Redesigning a three-sided grip on a phosphopantetheine-binding protein

The target is a phosphopantetheine-binding protein from Isosphaera pallida, a member of a family that carries cargo on a flexible phosphopantetheine arm. The binder covers a surface built mostly from the target's helices. Its middle is greasy, with I41, L44 and L47 exposed and Y34, F63 and I64 nearby. Around S39, S40 and N42 it turns polar, and along another side it is strongly acidic, with E49, E51, D52, D60 and D61. A good partner therefore has to satisfy both oil and negative charge.

Target sequence: MNPTSTSGTPVAEIVDMIKRLGKLESLDPSVDFYEAGFSSINALQLLTELEDRFKVTLADDDFIAARTAVALRDLIDAQRR

The binder is a 71-residue minibinder, a small bundle of helices. Helices 1, 2 and 3 supply most of the contacts, and a loop after helix 3 reaches S40. Everything here, structures and outcomes alike, comes from computation; none of these proteins has been made or tested, so each effect on binding is a prediction.

Starting binder sequence: SEEKLREILGEVFAEVFPEHSPDAIEEGKKVFDAMMSKGSIEEVAQRIKKVVDMEPEIKRKYERLADEIFN

The predicted pose of the binder on its target:
Amino acid sequence: MNPTSTSGTPVAEIVDMIKRLGKLESLDPSVDFYEAGFSSINALQLLTELEDRFKVTLADDDFIAARTAVALRDLIDAQRR
Amino acid sequence: SEEKLREILGEVFAEVFPEHSPDAIEEGKKVFDAMMSKGSIEEVAQRIKKVVDMEPEIKRKYERLADEIFN
């Protein structure tokens, strides 16, 4: 039995947000979502929704460097500490 | 001017979504308002510029609209 209950940020939720905002049919959480068709204007929406949803403040340069859902998860987890 | 930047972001959203619709403008204004709840107007303006700079086409739309609204 693997104890997989977590207090961490769910990658799947971030993937769902990216797919909804960028109108992507699928997205690998480790794939650069800008390469998958996500635009910079969608990124602005994503940034505001992430900050509101997870109650964090993300630095602009850090957000811009985080080009995958996993990287965003890690960034958010670092801010929540 | 805070109100002018809010208008610019709304218009950028309307241009990115091909039909200039009230829904797209409102989405842009809501994004602006959310950012303003977390920072100063200078920080919000810099954030918008840095993010739109990631994509040259969006950057050009933003800069053109900024010139039109501030002129």

Each variant below is compared with the running best, which at first is the starting design.

The first variant is R47D, in helix 3 of the binder. It scores far below the starting design, a large predicted loss. R47 lies against the target's L47 and D60, forms salt bridges (pairs of opposite charges) with E51 and D60, and hydrogen-bonds to the backbone of L58. With D47 the model finds no reliable placement for the binder. The likely reason is charge: an aspartate here would face acidic residues that repel it. R47 stays.

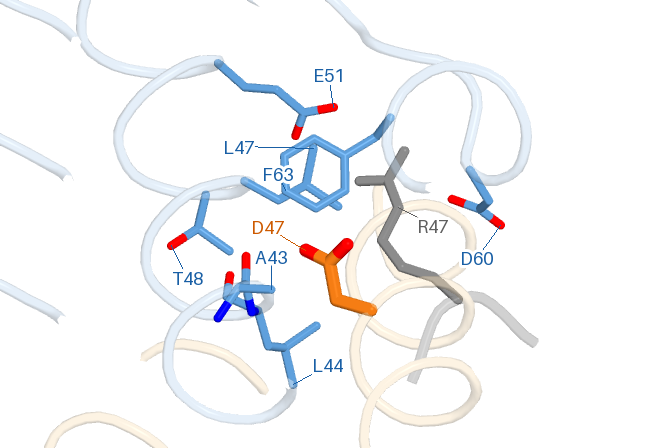
Close-up of R47D, laid onto the earlier design's pose, with the old side chain in gray, the new one in orange and target residues including L47, E51 and D60 in blue. Throughout, dashed lines are the polar contacts of just the one model drawn; a bond that most other predictions lack is treated as absent in the text.

Next comes A34R, in helix 2. This variant is superior by the score and becomes the running best. A34 only rests against T48 of the target. R34 keeps that contact and adds a salt bridge with D52, while the binder's E55 now also touches S39. A positive side chain beside an acidic one probably accounts for the predicted gain.

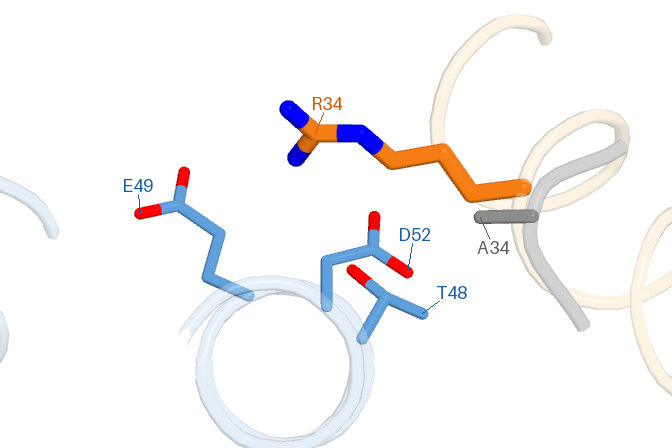
Close-up of A34R, with target residues T48, E49 and D52.

Three replacements are then made together: F17A in a loop, K38Y in helix 2 and M54Q in helix 3. The set is predicted to be deleterious. F17 covers I41, and A17 has no lasting contact with the target. K38 pairs with D52, whereas Y38 lies against E51 without a charge to offer. M54 touches Y34 and I64, and Q54 keeps only I64. The variant gives up both greasy contact and charge pairing, which may explain the loss, but the three effects can't be separated. None is carried forward.

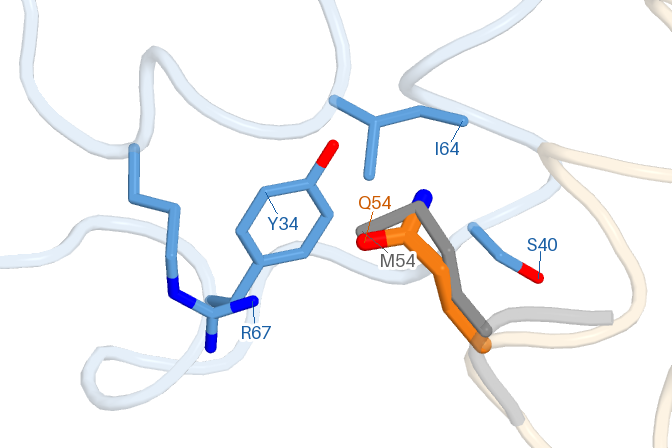
Close-up of M54Q, with target residues Y34, S40, I64 and R67.

R47S returns to helix 3. It scores below the running best. The small serine keeps a hydrogen bond to D60, but the salt bridges with E51 and D60, the contact with L47 and the bond to the backbone of L58 all go. A new touch between the binder's M35 and L44 doesn't make up for this. A neutral, short side chain seems a poor substitute for a long, positive one, and R47 is kept.

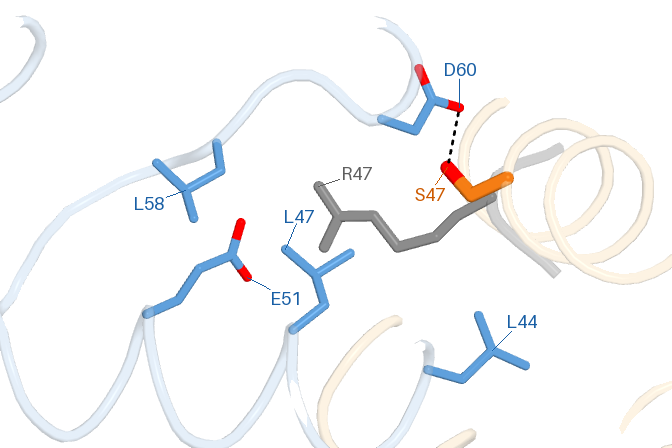
Close-up of R47S, with target residues L44, L47, E51, L58 and D60.

Now E27L and R34V, both in helix 2, are combined with R47L in helix 3. A large loss in affinity is expected, and the model offers no dependable pose. Before the change, E27 hydrogen-bonds to Q45, R34 pairs with D52 and R47 with E51 and D60. All three replacements are greasy and uncharged, so the acidic side of the target probably loses its partners. How much each contributes is unknown, and the running best is unchanged.

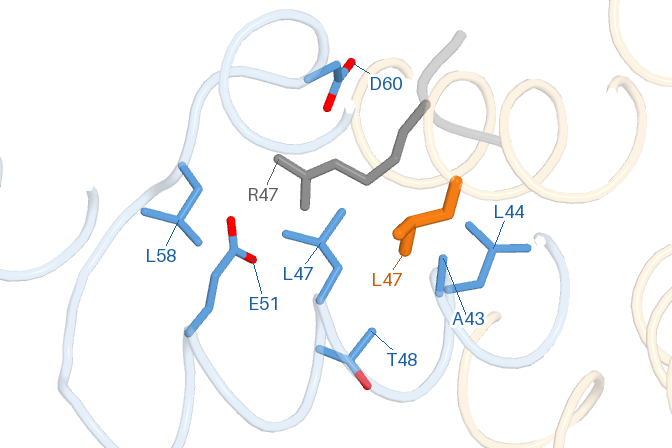
Close-up of R47L, laid onto the earlier design's pose, with target residues including L47, E51, L58 and D60.

V52F, in helix 3, is expected to enhance affinity, and it joins the running best. V52 only grazes S40, I41 and L44; F52 presses firmly against all three. Nearby, the binder's L9, M35 and R47 also gain contact with L44, though V12 loses I41 and E55 loses S39. The larger, greasy ring plausibly fills this part of the surface better than valine does.

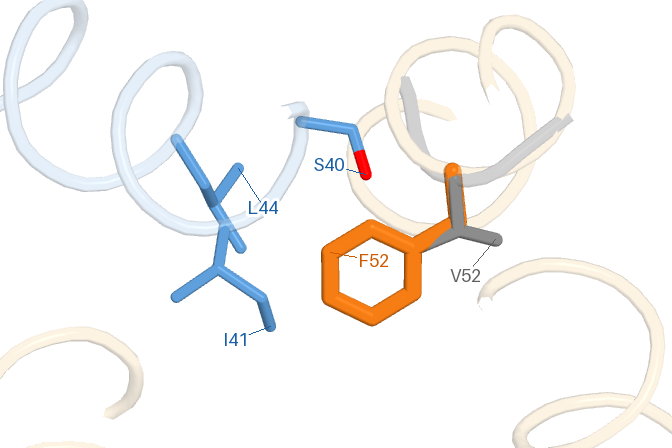
Close-up of V52F, with target residues S40, I41 and L44.

The following variant carries S21A, D23E and V31L, all in helix 2. It scores above the running best, and all three replacements are kept. Positions 21 and 23 have no steady contact with the target before or after. V31 touches L44 and Q45, and the longer L31 reaches T48 as well. K38 gains a salt bridge with E51, while E27 loses its hydrogen bond to Q45. The extra reach of leucine is a reasonable partial explanation, but the gain belongs to the set.

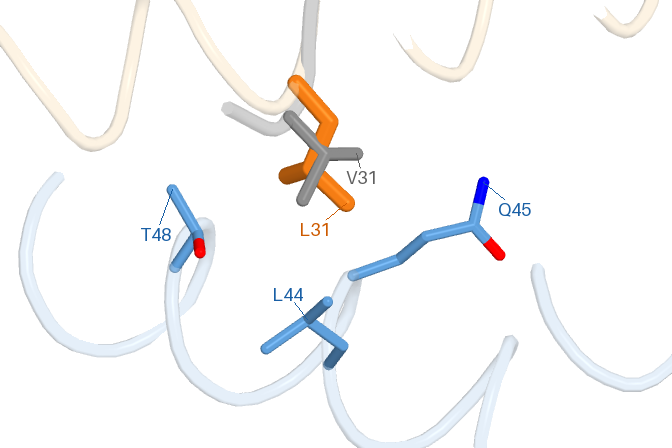
Close-up of V31L, with target residues L44, Q45 and T48.

F13L in helix 1, R34E in helix 2 and Q46M in helix 3 are tried together. The result is far inferior by the score. F13 covers I41 and Q45, and L13 keeps only I41. R34 pairs with D52, but E34 places a like charge close to it. Q46 merely brushes D60, and M46 has no steady contact. Repulsion at position 34 is a likely contributor, though the variant doesn't isolate it. All three original residues remain.

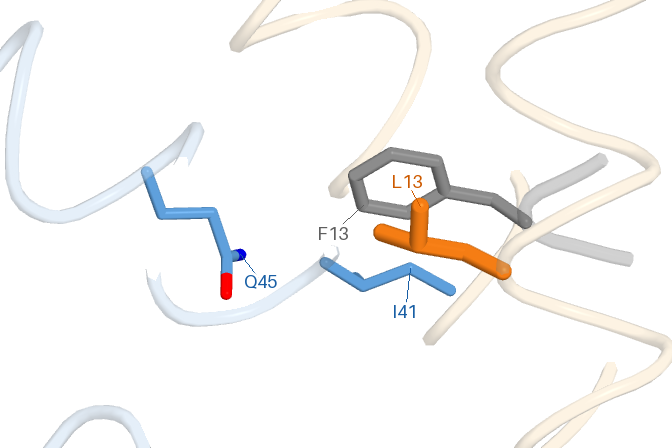
Close-up of F13L, with target residues I41 and Q45.

F52Y tests the phenylalanine brought in earlier in helix 3. A predicted loss follows, so F52 stays. Y52 touches the same S40, I41 and L44, and K38 and E55 even gain hydrogen bonds, to the backbone of T48 and to S39. V51, however, loses S40. The contacts don't clearly explain the drop; one possibility is that tyrosine's added polar group suits this greasy spot less well.

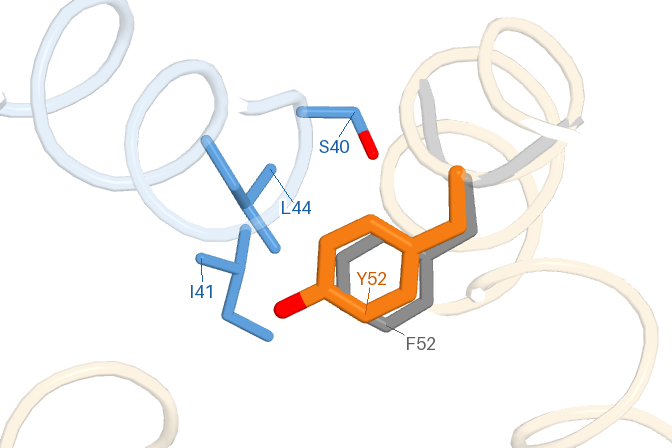
Close-up of F52Y, with target residues S40, I41 and L44.

R34K, in helix 2, is predicted to be neutral. Both side chains rest against T48 and form a salt bridge with D52. That fits the result, since lysine carries the same positive charge. With no gain to justify a change, R34 is retained.

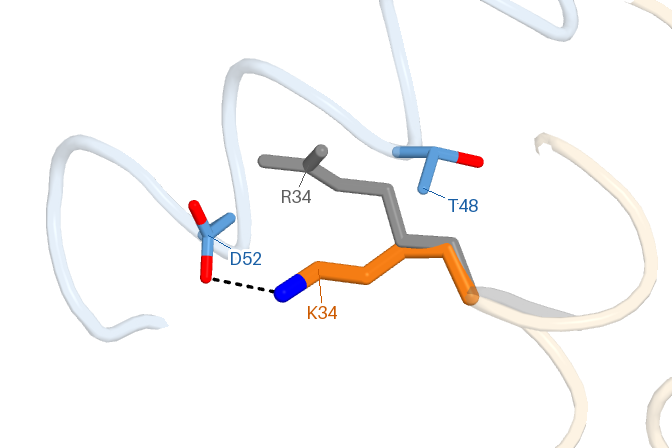
Close-up of R34K, with target residues T48 and D52.

I8V lies in helix 1, away from the target. It is predicted to be beneficial and enters the running best. Neither I8 nor V8 has a steady contact with the target, and no other contact changes, so the interface gives no explanation for the gain.

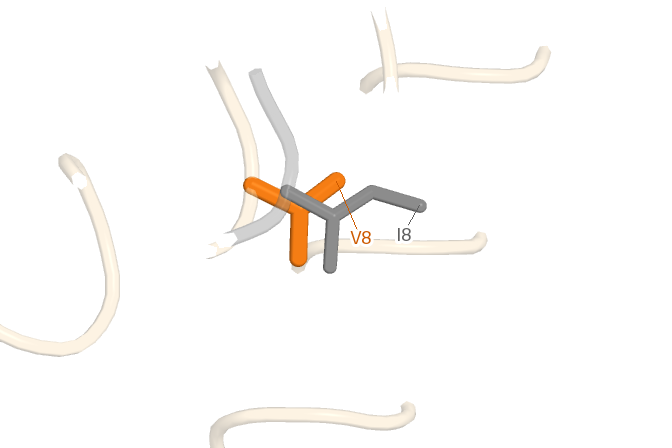
Close-up of I8V, where no target residue is close enough to be drawn.

R34Y, K50Y and E55H alter helix 2, helix 3 and the loop after it. Together they score far below the running best, with no trustworthy pose. R34 pairs with D52 and K50 with D61, while E55 hydrogen-bonds to S40, both to the residue itself and to its backbone. Losing two positive charges opposite acidic residues probably hurts, but the share of each replacement is unresolved. None is adopted.

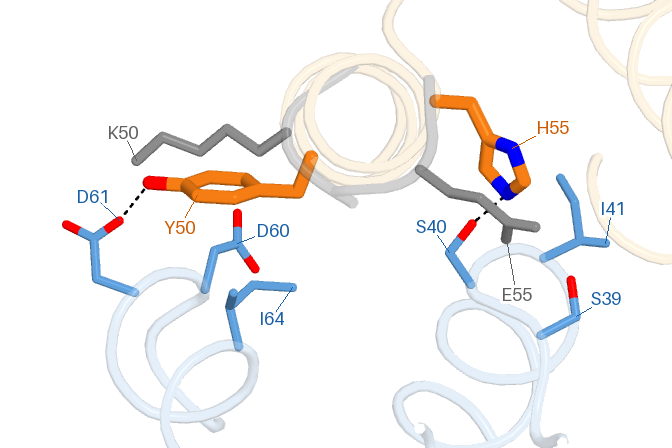
Close-up of K50Y and E55H, with target residues S39, S40, I41, D60, D61 and I64.

R34Y and M35R in helix 2 are joined by R47Y in helix 3. This variant is predicted to be strongly deleterious, even though it has a pose. Y34 touches T48 and D52 and hydrogen-bonds to the backbone of D52. R35 gives up L44 for a salt bridge with E51. Y47 still lies against L47 and D60, but the salt bridges of R47 with E51 and D60 are gone, as is K38's with D52. The net loss of charge pairing is a plausible cause, shared among the three. The running best stands.

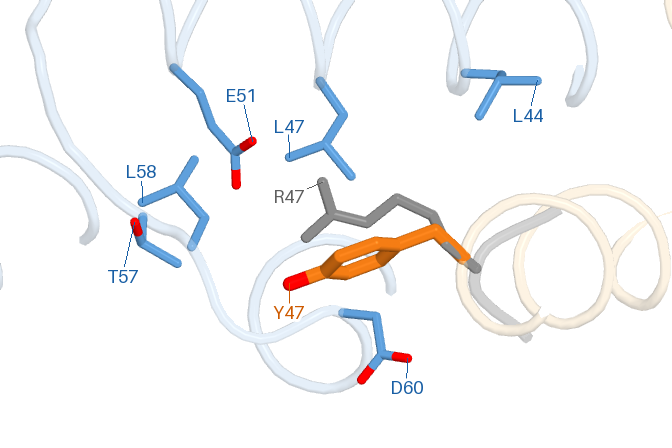
Close-up of R47Y, with target residues L44, L47, E51, T57, L58 and D60.

F32V is in helix 2, at a position with no steady target contact. It is expected to reduce affinity, and F32 is kept. Elsewhere, I48 gains L44 while R47 loses it, an exchange that doesn't explain the result. The cause may lie within the binder itself, but the contacts can't show that.

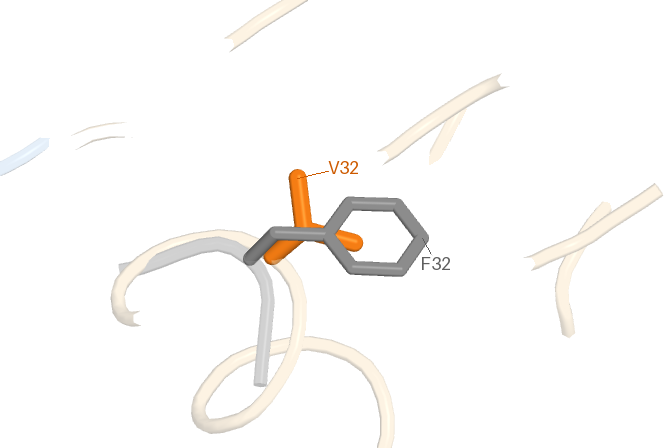
Close-up of F32V, where no target residue is close enough to be drawn.

F17Y in a loop, E26R in helix 2 and V51I in helix 3 come as a set. It is superior by the score, and all three are carried forward. F17 rests on I41; Y17 instead hydrogen-bonds to N42. Position 26 has no steady contact either way. V51 touches S40, A43 and L44, and I51 keeps these while adding L47, F63 and I64. The bulkier greasy side chain at 51 offers the clearest likely reason, but it wasn't tested alone.

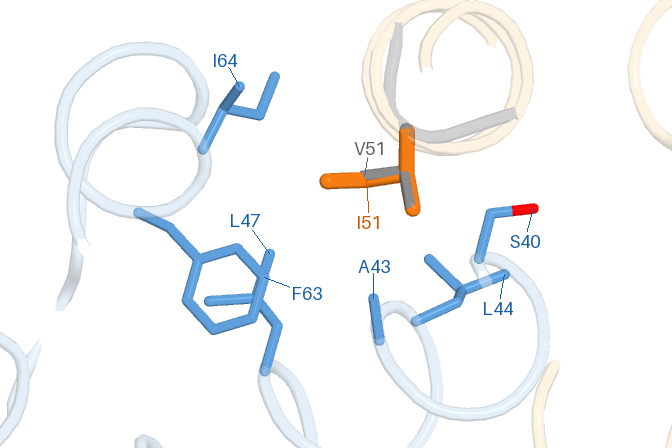
Close-up of V51I, with target residues S40, A43, L44, L47, F63 and I64.

Next are F13M in helix 1, Y17W in the loop and I58V in helix 4. The trio scores below the running best. M13 keeps I41 but loses Q45. W17 gives up the hydrogen bond to N42 and lies on I41. V58 touches I41, where I58 only skims S40 and I41. More contact with I41 evidently doesn't compensate; the lost polar contact may matter, but the effects are mixed. F13, Y17 and I58 remain.

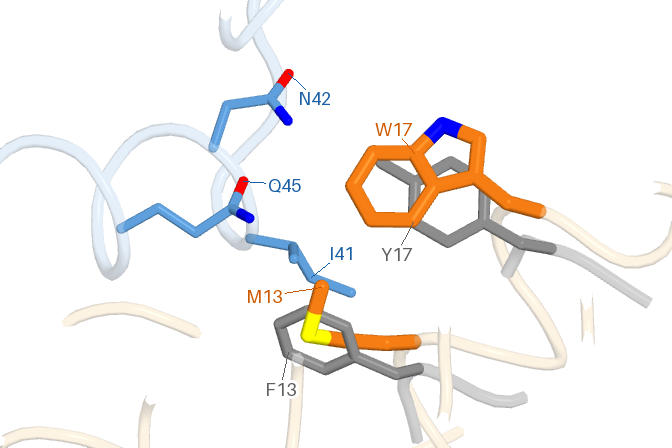
Close-up of Y17W and F13M, with target residues I41, N42 and Q45.

R47N revisits helix 3. A predicted loss results, and the arginine stays. R47 touches L44, L47 and D60, pairs with E51 and D60, and bonds to the backbone of L58. N47 only skims L44 and D60. Q46 gains a hydrogen bond to D60 and I48 gains L44, but neither restores a positive charge opposite the acids, which is the probable shortfall.

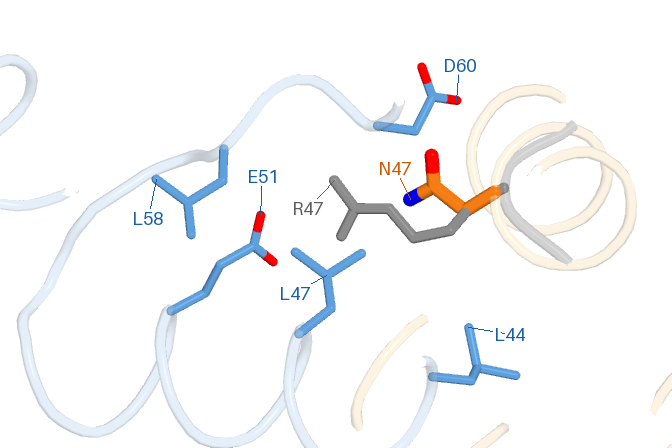
Close-up of R47N, with target residues L44, L47, E51, L58 and D60.

R34A, in helix 2, makes practically no difference by the score. In the current model R34 rests against T48 but no longer pairs with D52, and A34 only just reaches T48. With no salt bridge to lose, a neutral result is understandable. R34 is kept.

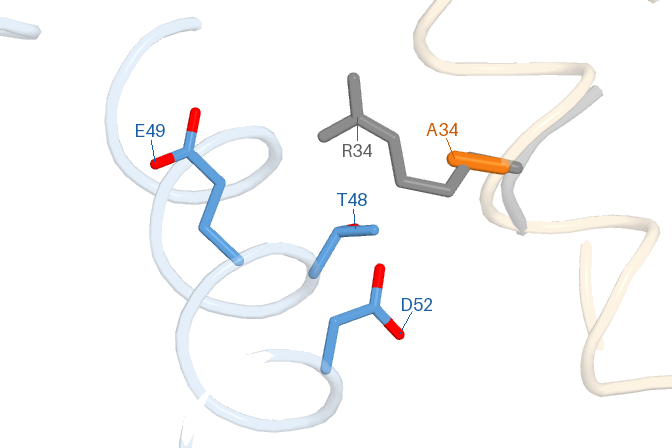
Close-up of R34A, with target residues T48, E49 and D52.

L9V in helix 1, M35K in helix 2 and K50F in helix 3 are combined. The variant is far inferior by the score, and the model can't settle on a pose. L9 and M35 both touch L44, while K50 lies against D60 and pairs with D61. The set shortens one greasy side chain, puts a charge in place of another and removes a charge facing the acids. Any of these could contribute, and all three are rejected.

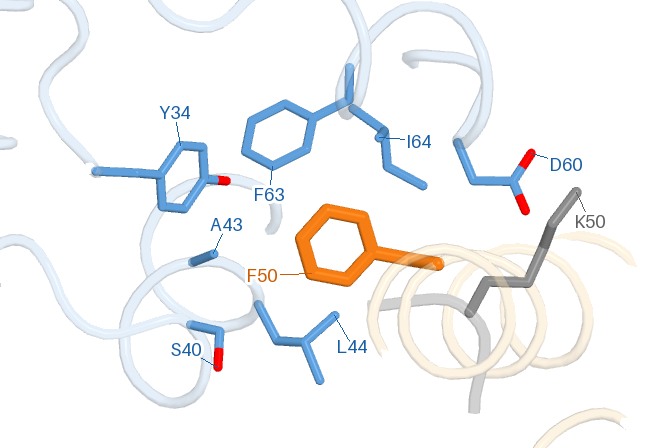
Close-up of K50F, with target residues including L44, D60, F63 and I64.

That leaves the running best as the best design overall. It differs from the start by I8V, F17Y, S21A, D23E, E26R, V31L, A34R, V51I and V52F, and it scores far above it, with a confidently predicted interface.

Best design sequence: SEEKLREVLGEVFAEVYPEHAPEAIREGKKLFDRMMSKGSIEEVAQRIKKIFDMEPEIKRKYERLADEIFN

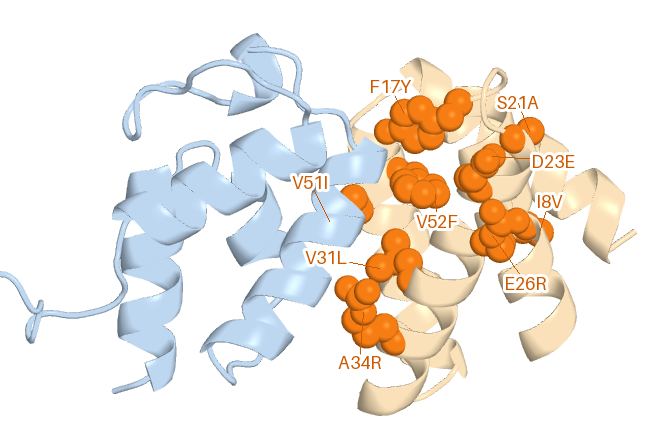
The whole complex, with the target in pale blue, the binder in pale orange and the side chains that differ from the start as orange spheres.

What the predictions favor is a greasy core flanked by positive charge. For the core, position 52 wants phenylalanine, which outscores both valine and tyrosine in single replacements. Isoleucine at 51 and leucine at 31 gain contacts around L44, but each arrived with other changes, so their value is likely rather than shown. F13, on I41 and Q45, is also worth keeping, though leucine and methionine were tried there only in company.

On the acidic side, R47 is the best-supported position. Serine and asparagine alone each bring a predicted loss, aspartate alone a large one, and leucine and tyrosine fail within sets. Here the target favors a long, positive side chain that can meet E51 and D60. K50 and K38 appear to play similar roles toward D61 and toward E51 and D52, with evidence only from combined changes. Position 34 is more forgiving: arginine helped at first, yet lysine and later alanine score about the same. Glutamate there is best avoided, since it sits near D52, though it too was tested only in a set.

At the polar edge, Y17 toward N42 and E55 toward S40 look useful, again without isolated proof. The main things to avoid are negative charge facing the acidic side and the loss of R47's charge. Finally, I8V and F32V shift the score without touching the target, a reminder that contacts alone don't explain every prediction.